The starting design is a 124-residue nanobody set against a bacterial DUF3791 domain-containing protein. Both chains are numbered sequentially, so no antibody numbering scheme applies.

Target: MSKEGNFLVYCIEKYKSAKHLTGKQVSELFSQYNVWDYIYSCFEALHTTGDNYIVEDIDLYIEARQQQTIA

Starting design: QVQLQESGGGLVQAGGSLRLSCTVSGRTSSKYTLGWFRQAAGKGREFVAAMRWSDGSTYHTDSVKGRFTISKDSAKNTMYLQMNSLKPEDTAVYYCAHSPLLSLVDRAEFYQNWGQGTQVTVSS

The predicted pose of the binder on its target:
């Protein structure tokens, strides 16, 4: 599995645990709001910062997509 | 409404230094990311560096790493870009940008608000 794939699985598991959701629910949510592409596009920035903000950041991204204030 | 204003651009000899400033107004929280982008004539906007405002964490594109340093002055609501060892290929209009995200995003589509830009010209 690629570095990107491993990181993506990490993000799913962190989000799933934090939100008390099933893997299916997280997968559907991420697809609805294009979260997969966000994580892939910003992989170098996201995984190299060494920062544990990933769940909050994903929430902020989803909120911005819902408000149509970000691409 | 977030507003951004850049300053500090100018003409400088190769090997020289400049410091750009970006003053931020209209924001209501400290949870955001500010970025520097640049655009050379005839080219698209290129990511330079970003900073998470709340904790000062930074990320730089490889071509400027070690030469450019991003920093802030929280009291002045100002982000800085210190540019050292400047090269002619650093010539561009430099933009600061604001994102509501906490990730140090390196793509322009993830930034909502943009300043007017400041010209940096590096002569040989």

Structures and binding changes alike come from computation on predicted interfaces, not from measurement.

The binder meets a mostly helical surface, chiefly through CDR3. Its Leu101, Leu102, Val105 and Phe110 cover a patch that includes target Tyr38, Cys42, Leu60 and Tyr61. From CDR1, Lys31 forms a salt bridge with target Glu56, while Arg52 and Asp55 of CDR2 meet target Tyr53. Each variant is made from, and compared with, the best design so far, called the reference.

## Ser103Ala

Is the Ser103Ala variant better, worse or the same as the reference at binding the target?

Prediction: Better. In CDR3, serine's hydroxyl hydrogen-bonds to target Tyr38 and Asp57. Alanine gives up those bonds, keeps the backbone bond to Asp57 and the contact with Leu46, and adds target Ala45. A small nonpolar group seems to suit this spot, perhaps because burying a hydroxyl costs more than its bonds repay. This variant becomes the reference.

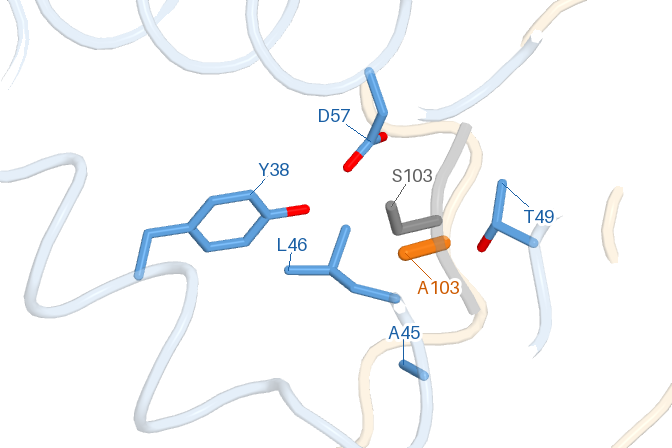
Ser103Ala near target Tyr38, Ala45, Leu46 and Asp57, with the old side chain gray, the new one orange and target residues blue. Only one of the repeated predictions is pictured each time, with dashes for its possible hydrogen bonds; the description keeps to bonds found in a majority of the models.

## Leu101Thr

Can Leu101Thr be regarded as beneficial for engaging the target?

Prediction: No, it is detrimental. This CDR3 leucine lies against target Tyr38, Leu60 and Tyr61. Threonine keeps Tyr61 and hydrogen-bonds to Tyr38 but loses Leu60. Binder Arg52 also gains a bond to target Thr49, yet the polar gains probably cannot replace leucine's hydrophobic fit.

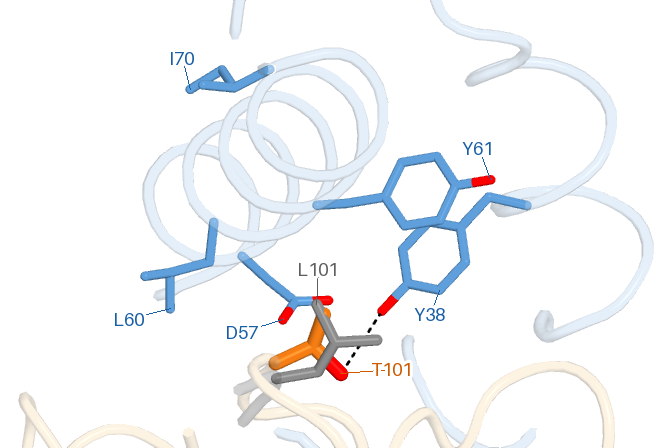
Leu101Thr beside target Tyr38, Leu60 and Tyr61.

## Gln112Asp

Does the Gln112Asp variant bind less well than the reference?

Prediction: No, it binds better. Both side chains at this CDR3 position touch Thr69 in the target's C-terminal tail, and binder Leu102 gains contact with target Asp57. These small differences do not clearly explain the gain. Asp112 joins Ala103 in the reference.

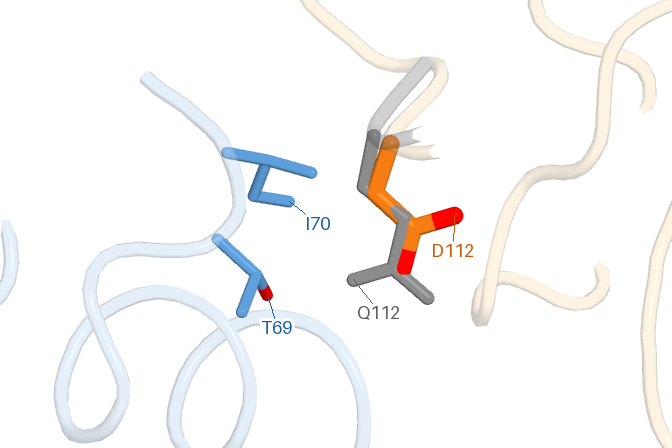
Gln112Asp with target Thr69 and Ile70.

## Leu102Phe

How does Leu102Phe alter the interaction with the target?

Prediction: It is greatly diminished. In CDR3, Leu102 nestles among target Tyr53, Glu56, Asp57 and Leu60, its backbone bonded to Asp57. The variant cannot be placed reliably, so its contacts are unknown. A rigid ring may be too large for this niche.

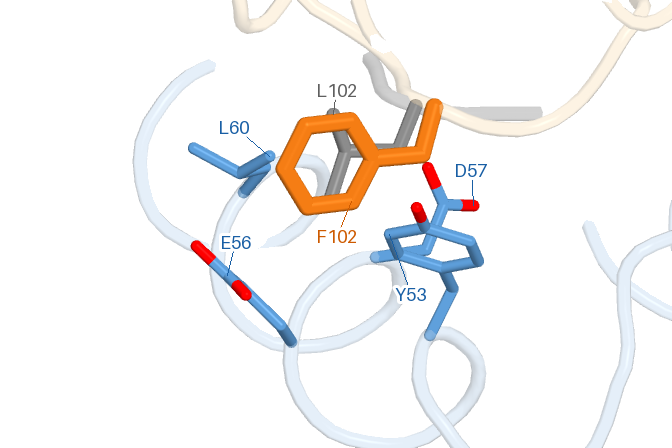
Leu102Phe among target Tyr53, Glu56, Asp57 and Leu60.

## Ala103Thr

Is Ala103Thr better, worse or the same for binding?

Prediction: Worse. Threonine keeps alanine's contacts with target Ala45, Leu46 and Asp57 and restores a side-chain hydrogen bond to Asp57. Serine and threonine both offer that bond and both trail alanine, which suggests that this site prefers a small group without a hydroxyl.

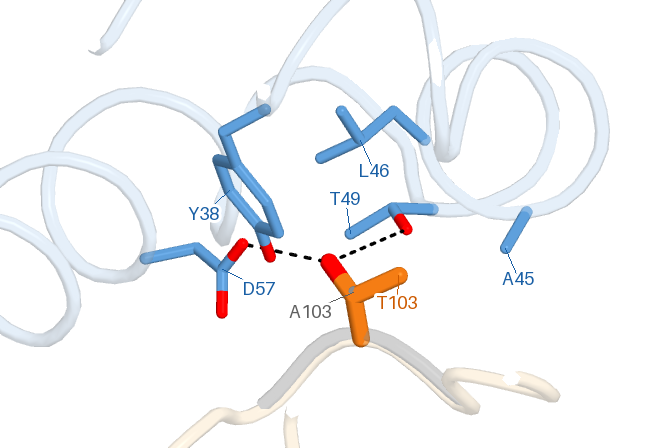
Ala103Thr near target Ala45, Leu46 and Asp57.

## Phe110Tyr

Does Phe110Tyr benefit engagement of the target?

Prediction: Yes, it is beneficial. The CDR3 ring stays against target Tyr38, Cys42 and Tyr61, and tyrosine adds a hydrogen bond to target Ser41. Binder Val105 gains Tyr38, while Ala103 loses Ala45. The hydroxyl probably helps because it finds a partner while the ring keeps its packing. Tyr110 is carried forward.

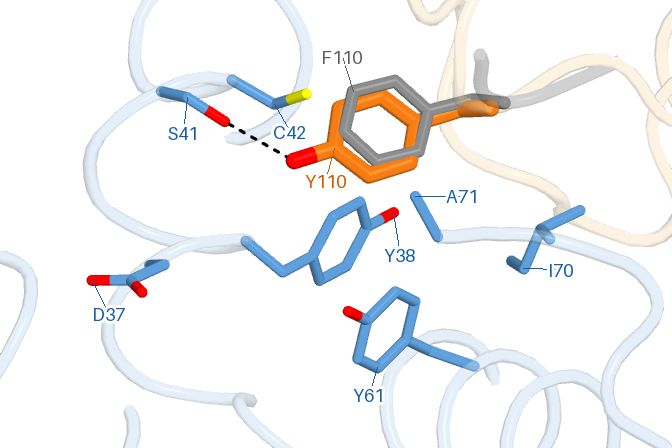
Phe110Tyr with target Tyr38, Ser41, Cys42 and Tyr61.

## Arg107Tyr

Does the Arg107Tyr variant bind less well than the reference?

Prediction: Yes, less well. This CDR3 arginine touches target Ser41 and hydrogen-bonds to its backbone. Tyrosine keeps the contact without the bond, and binder Tyr110 loses its own bond to Ser41. Arginine's flexible reach may be what lets both residues engage that serine.

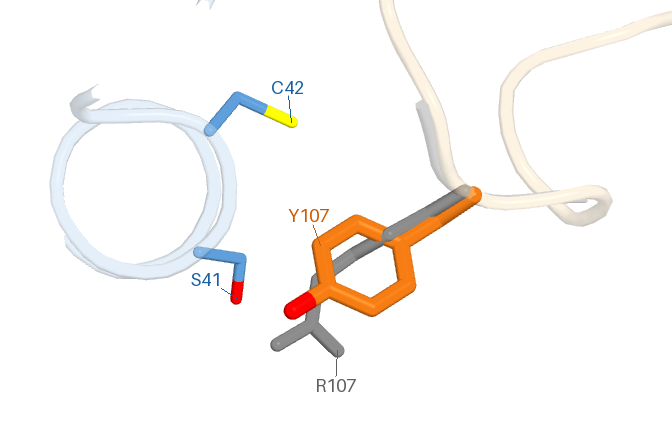
Arg107Tyr beside target Ser41 and Cys42.

## Leu101Phe

What does Leu101Phe do to the interaction?

Prediction: It greatly diminishes it. Phenylalanine keeps leucine's contacts with target Tyr38, Leu60, Tyr61 and Ile70 and adds Ala64. However, binder Pro100 loses Ile70, Val105 loses Tyr38, and Glu109 loses its backbone bond to target Ala71. The ring seems to displace its neighbors. Given the threonine result, both size and hydrophobicity appear to matter here.

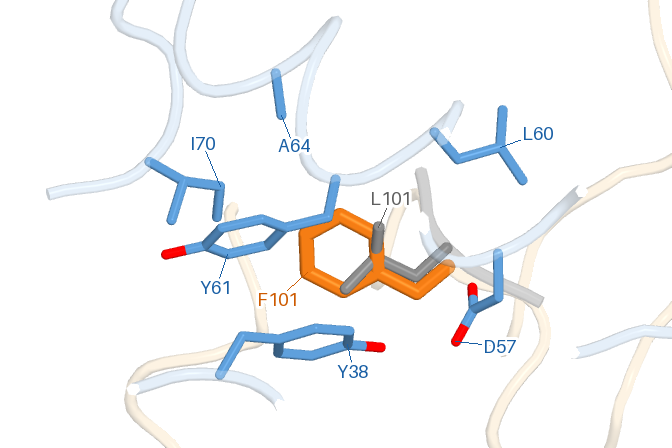
Leu101Phe among target Tyr38, Leu60, Tyr61, Ala64 and Ile70.

## Tyr111Arg

Is the Tyr111Arg variant better, worse or the same as the reference?

Prediction: Much worse. Tyr111 in CDR3 only grazes target Ile70, and arginine makes no lasting contact. Elsewhere, binder Val105 loses target Tyr38, Arg107 loses its packing against Ser41, and Glu109 loses its bond to Ala71. Such scattered losses suggest that the tyrosine supports the loop's shape.

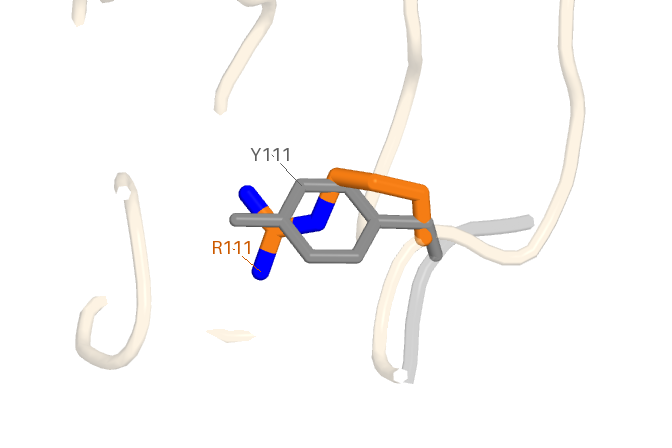
Tyr111Arg, with no target residue close enough to be drawn.

## Pro100Gln

Can Pro100Gln be considered beneficial for binding?

Prediction: No, it is strongly detrimental. This CDR3 proline rests on target Ile70, whereas glutamine hydrogen-bonds to the backbone of target Leu60. Binder Leu101 also loses Ile70, and the bond from Glu109 to target Ala71 disappears. Proline restricts the backbone and may hold the loop in position against the target's tail.

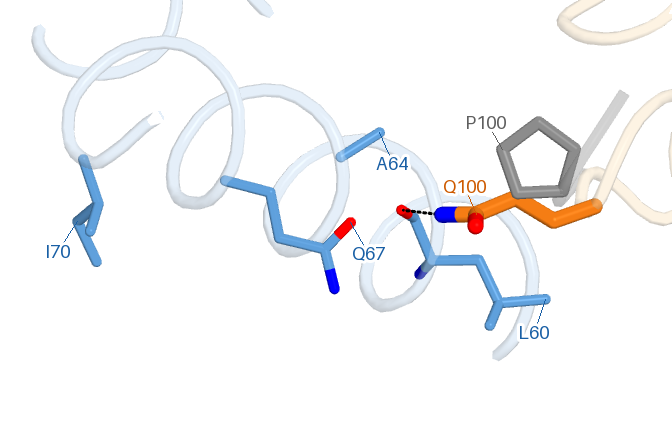
Pro100Gln near target Leu60, Ala64, Gln67 and Ile70.

## Pro100Leu

Does the Pro100Leu variant bind less well than the reference?

Prediction: Yes, far less well. Leucine could in principle replace proline's nonpolar contact with target Ile70, but no dependable binding arrangement emerges. With polar and nonpolar replacements both faring badly, proline's compact, rigid ring is the likely requirement.

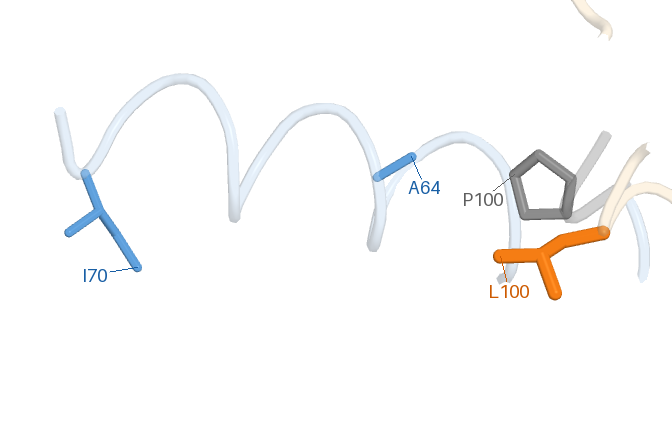
Pro100Leu with target Ala64 and Ile70.

## Arg52Lys

How does Arg52Lys change the interaction?

Prediction: It is greatly diminished. In CDR2, arginine lies against target Tyr53, while lysine only brushes Tyr53 and Thr49. Binder Leu101 also loses target Ile70, and Val105 loses Cys42. Positive charge alone appears insufficient, and arginine's flat guanidinium group may suit the aromatic ring better.

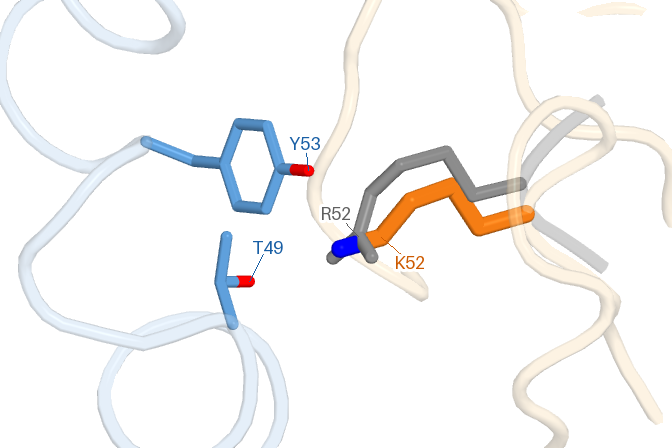
Arg52Lys beside target Thr49 and Tyr53.

## Leu104Phe

Is Leu104Phe better, worse or the same for binding?

Prediction: Worse. At this CDR3 position, leucine and phenylalanine both make only glancing contact with target Ala45 and Thr49. The ring adds bulk without adding interface, but the contacts do not explain the decline.

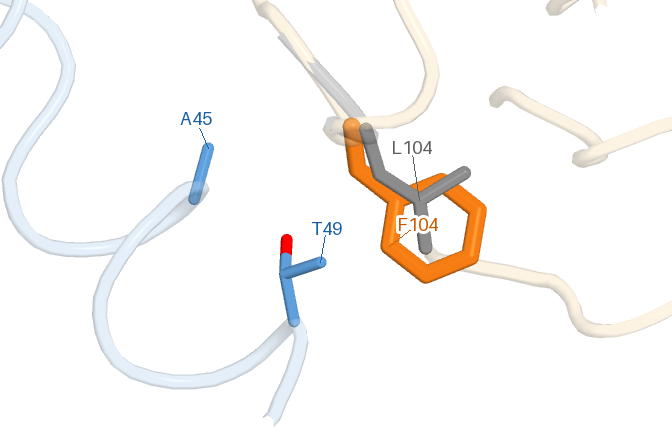
Leu104Phe near target Ala45 and Thr49.

## Glu109Pro

Does Glu109Pro benefit engagement of the target?

Prediction: No, it is essentially inconsequential. Proline loses this CDR3 glutamate's packing against target Ala71 but retains the backbone-to-backbone hydrogen bond with it. The main chain probably matters more here than the side chain. The reference keeps Glu109.

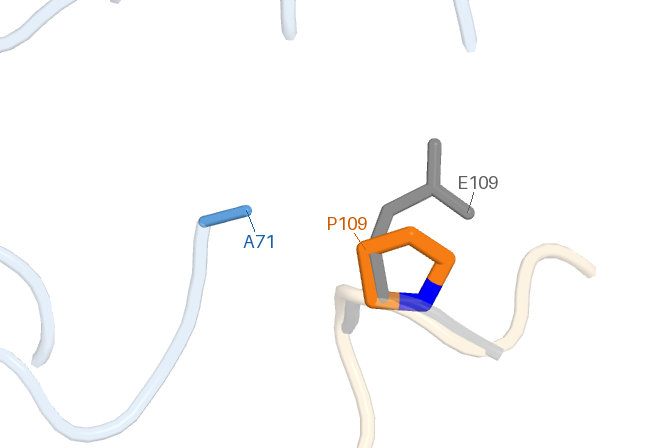
Glu109Pro beside target Ala71.

## Val105Trp

Does the Val105Trp variant bind less well than the reference?

Prediction: Yes, less well. This CDR3 valine sits against target Tyr38 and Cys42. Tryptophan keeps both, reaches Ser41 and hydrogen-bonds to Tyr38. Meanwhile binder Ala103 loses target Leu46, Arg107 loses its packing against Ser41, and Glu109 loses its bond to Ala71. The large ring seems to gain contacts at its neighbors' expense.

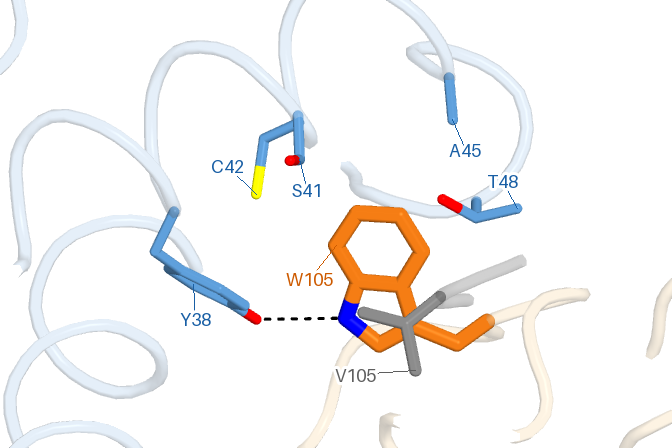
Val105Trp with target Tyr38, Ser41 and Cys42.

## Arg52Val

What effect does Arg52Val have on the interaction?

Prediction: It greatly diminishes it. The variant has no trustworthy placement on the target. Valine is short and uncharged, and probably cannot reproduce arginine's contact with target Tyr53.

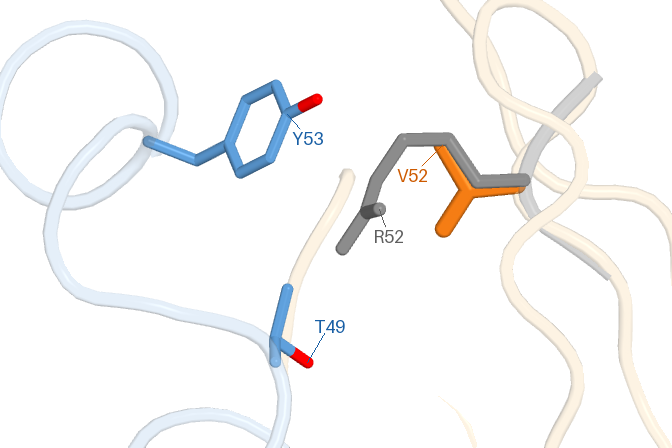
Arg52Val laid onto the reference pose, near target Thr49 and Tyr53.

## Arg107Trp

Is the Arg107Trp variant better, worse or the same as the reference?

Prediction: Much worse. Arginine bonds to the backbone of target Ser41, whereas with tryptophan the complex is too uncertain to assign contacts. As with tyrosine, a stiff aromatic group seems a poor substitute for a long, flexible hydrogen-bond donor.

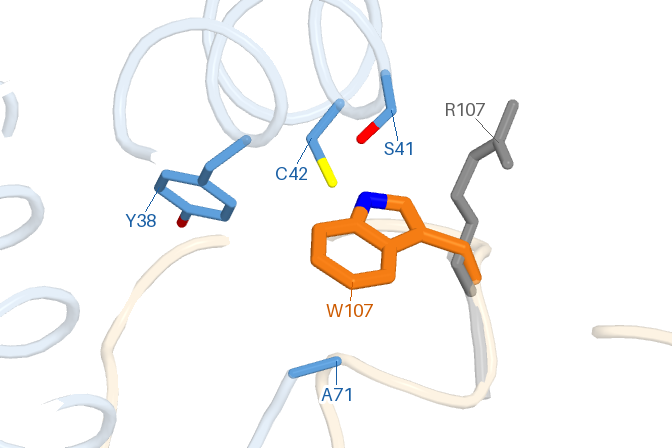
Arg107Trp laid onto the reference pose, near target Tyr38, Ser41, Cys42 and Ala71.

## Leu104Tyr

Can Leu104Tyr be regarded as beneficial for binding?

Prediction: No, it is strongly detrimental. Leucine only skims target Ala45 and Thr49, yet tyrosine leaves the binder without a reliable position. Since phenylalanine also falls short, aromatic bulk may disturb the loop here, though the contacts cannot confirm it.

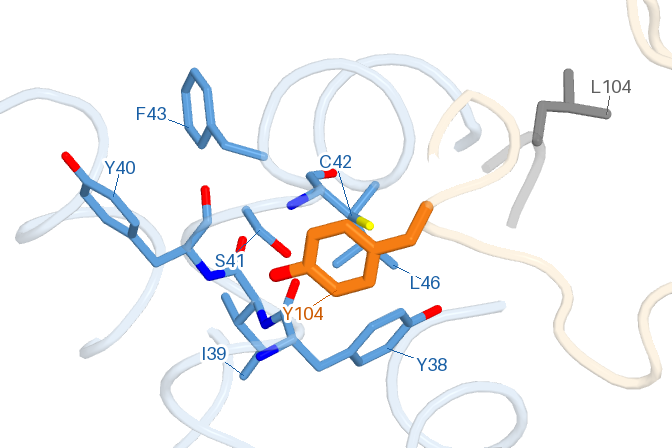
Leu104Tyr laid onto the reference pose, near target Tyr38, Ser41, Cys42, Phe43 and Leu46.

## Arg52Ile

Does the Arg52Ile variant bind less well than the reference?

Prediction: Yes, far less well. Isoleucine offers more nonpolar surface than valine, but again no credible complex emerges. Together with the lysine result, this suggests that neither hydrophobicity nor charge alone replaces arginine against target Tyr53.

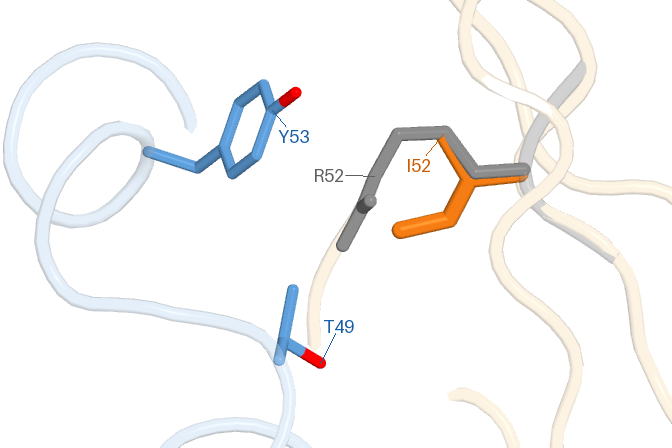
Arg52Ile laid onto the reference pose, near target Thr49 and Tyr53.

## What this target wants

The best design carries Ser103Ala, Gln112Asp and Phe110Tyr. It is predicted to bind far better than the starting design, with moderate confidence in the modelled interface.

Final design: QVQLQESGGGLVQAGGSLRLSCTVSGRTSSKYTLGWFRQAAGKGREFVAAMRWSDGSTYHTDSVKGRFTISKDSAKNTMYLQMNSLKPEDTAVYYCAHSPLLALVDRAEYYDNWGQGTQVTVSS

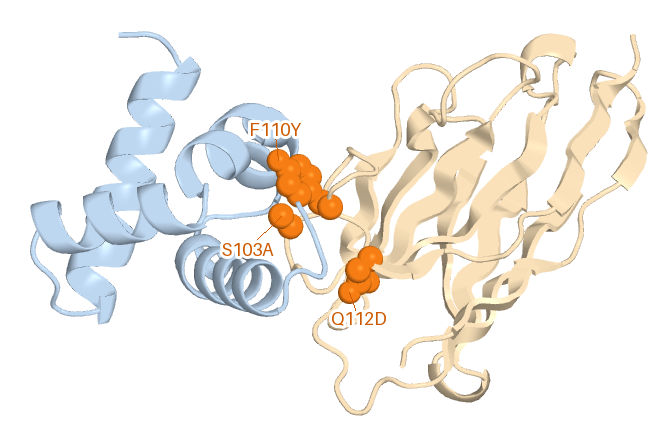
The final complex, with the target pale blue, the binder pale orange and the side chains that differ from the start as orange spheres.

The predictions favor a closely fitted CDR3 with modest aliphatic side chains at its center: Leu101 against target Tyr38, Leu60, Tyr61 and Ile70, Leu102 between target Tyr53 and Leu60, Ala103 against target Leu46, and Val105 against target Tyr38 and Cys42. Binder positions 102 and 103 also anchor to target Asp57 through their backbones.

Around this center, they favor binder Tyr110, whose ring covers the hydrophobic patch while its hydroxyl reaches target Ser41, along with Arg107 at that same serine and Arg52 against target Tyr53. Binder Pro100, Leu104 and Tyr111 are worth keeping despite limited contact, possibly for the loop's shape. Aspartate is preferred to glutamine at 112, and 109 tolerates proline with its backbone bond intact. Binder Lys31 and Asp55 keep their polar contacts, but their importance is untested.

The predictions argue against aromatic replacements at binder positions 101, 102, 104, 105 and 107, and against small hydroxyl-bearing side chains at 101 and 103. On this surface, an added hydrogen bond appears to pay only when the surrounding fit survives.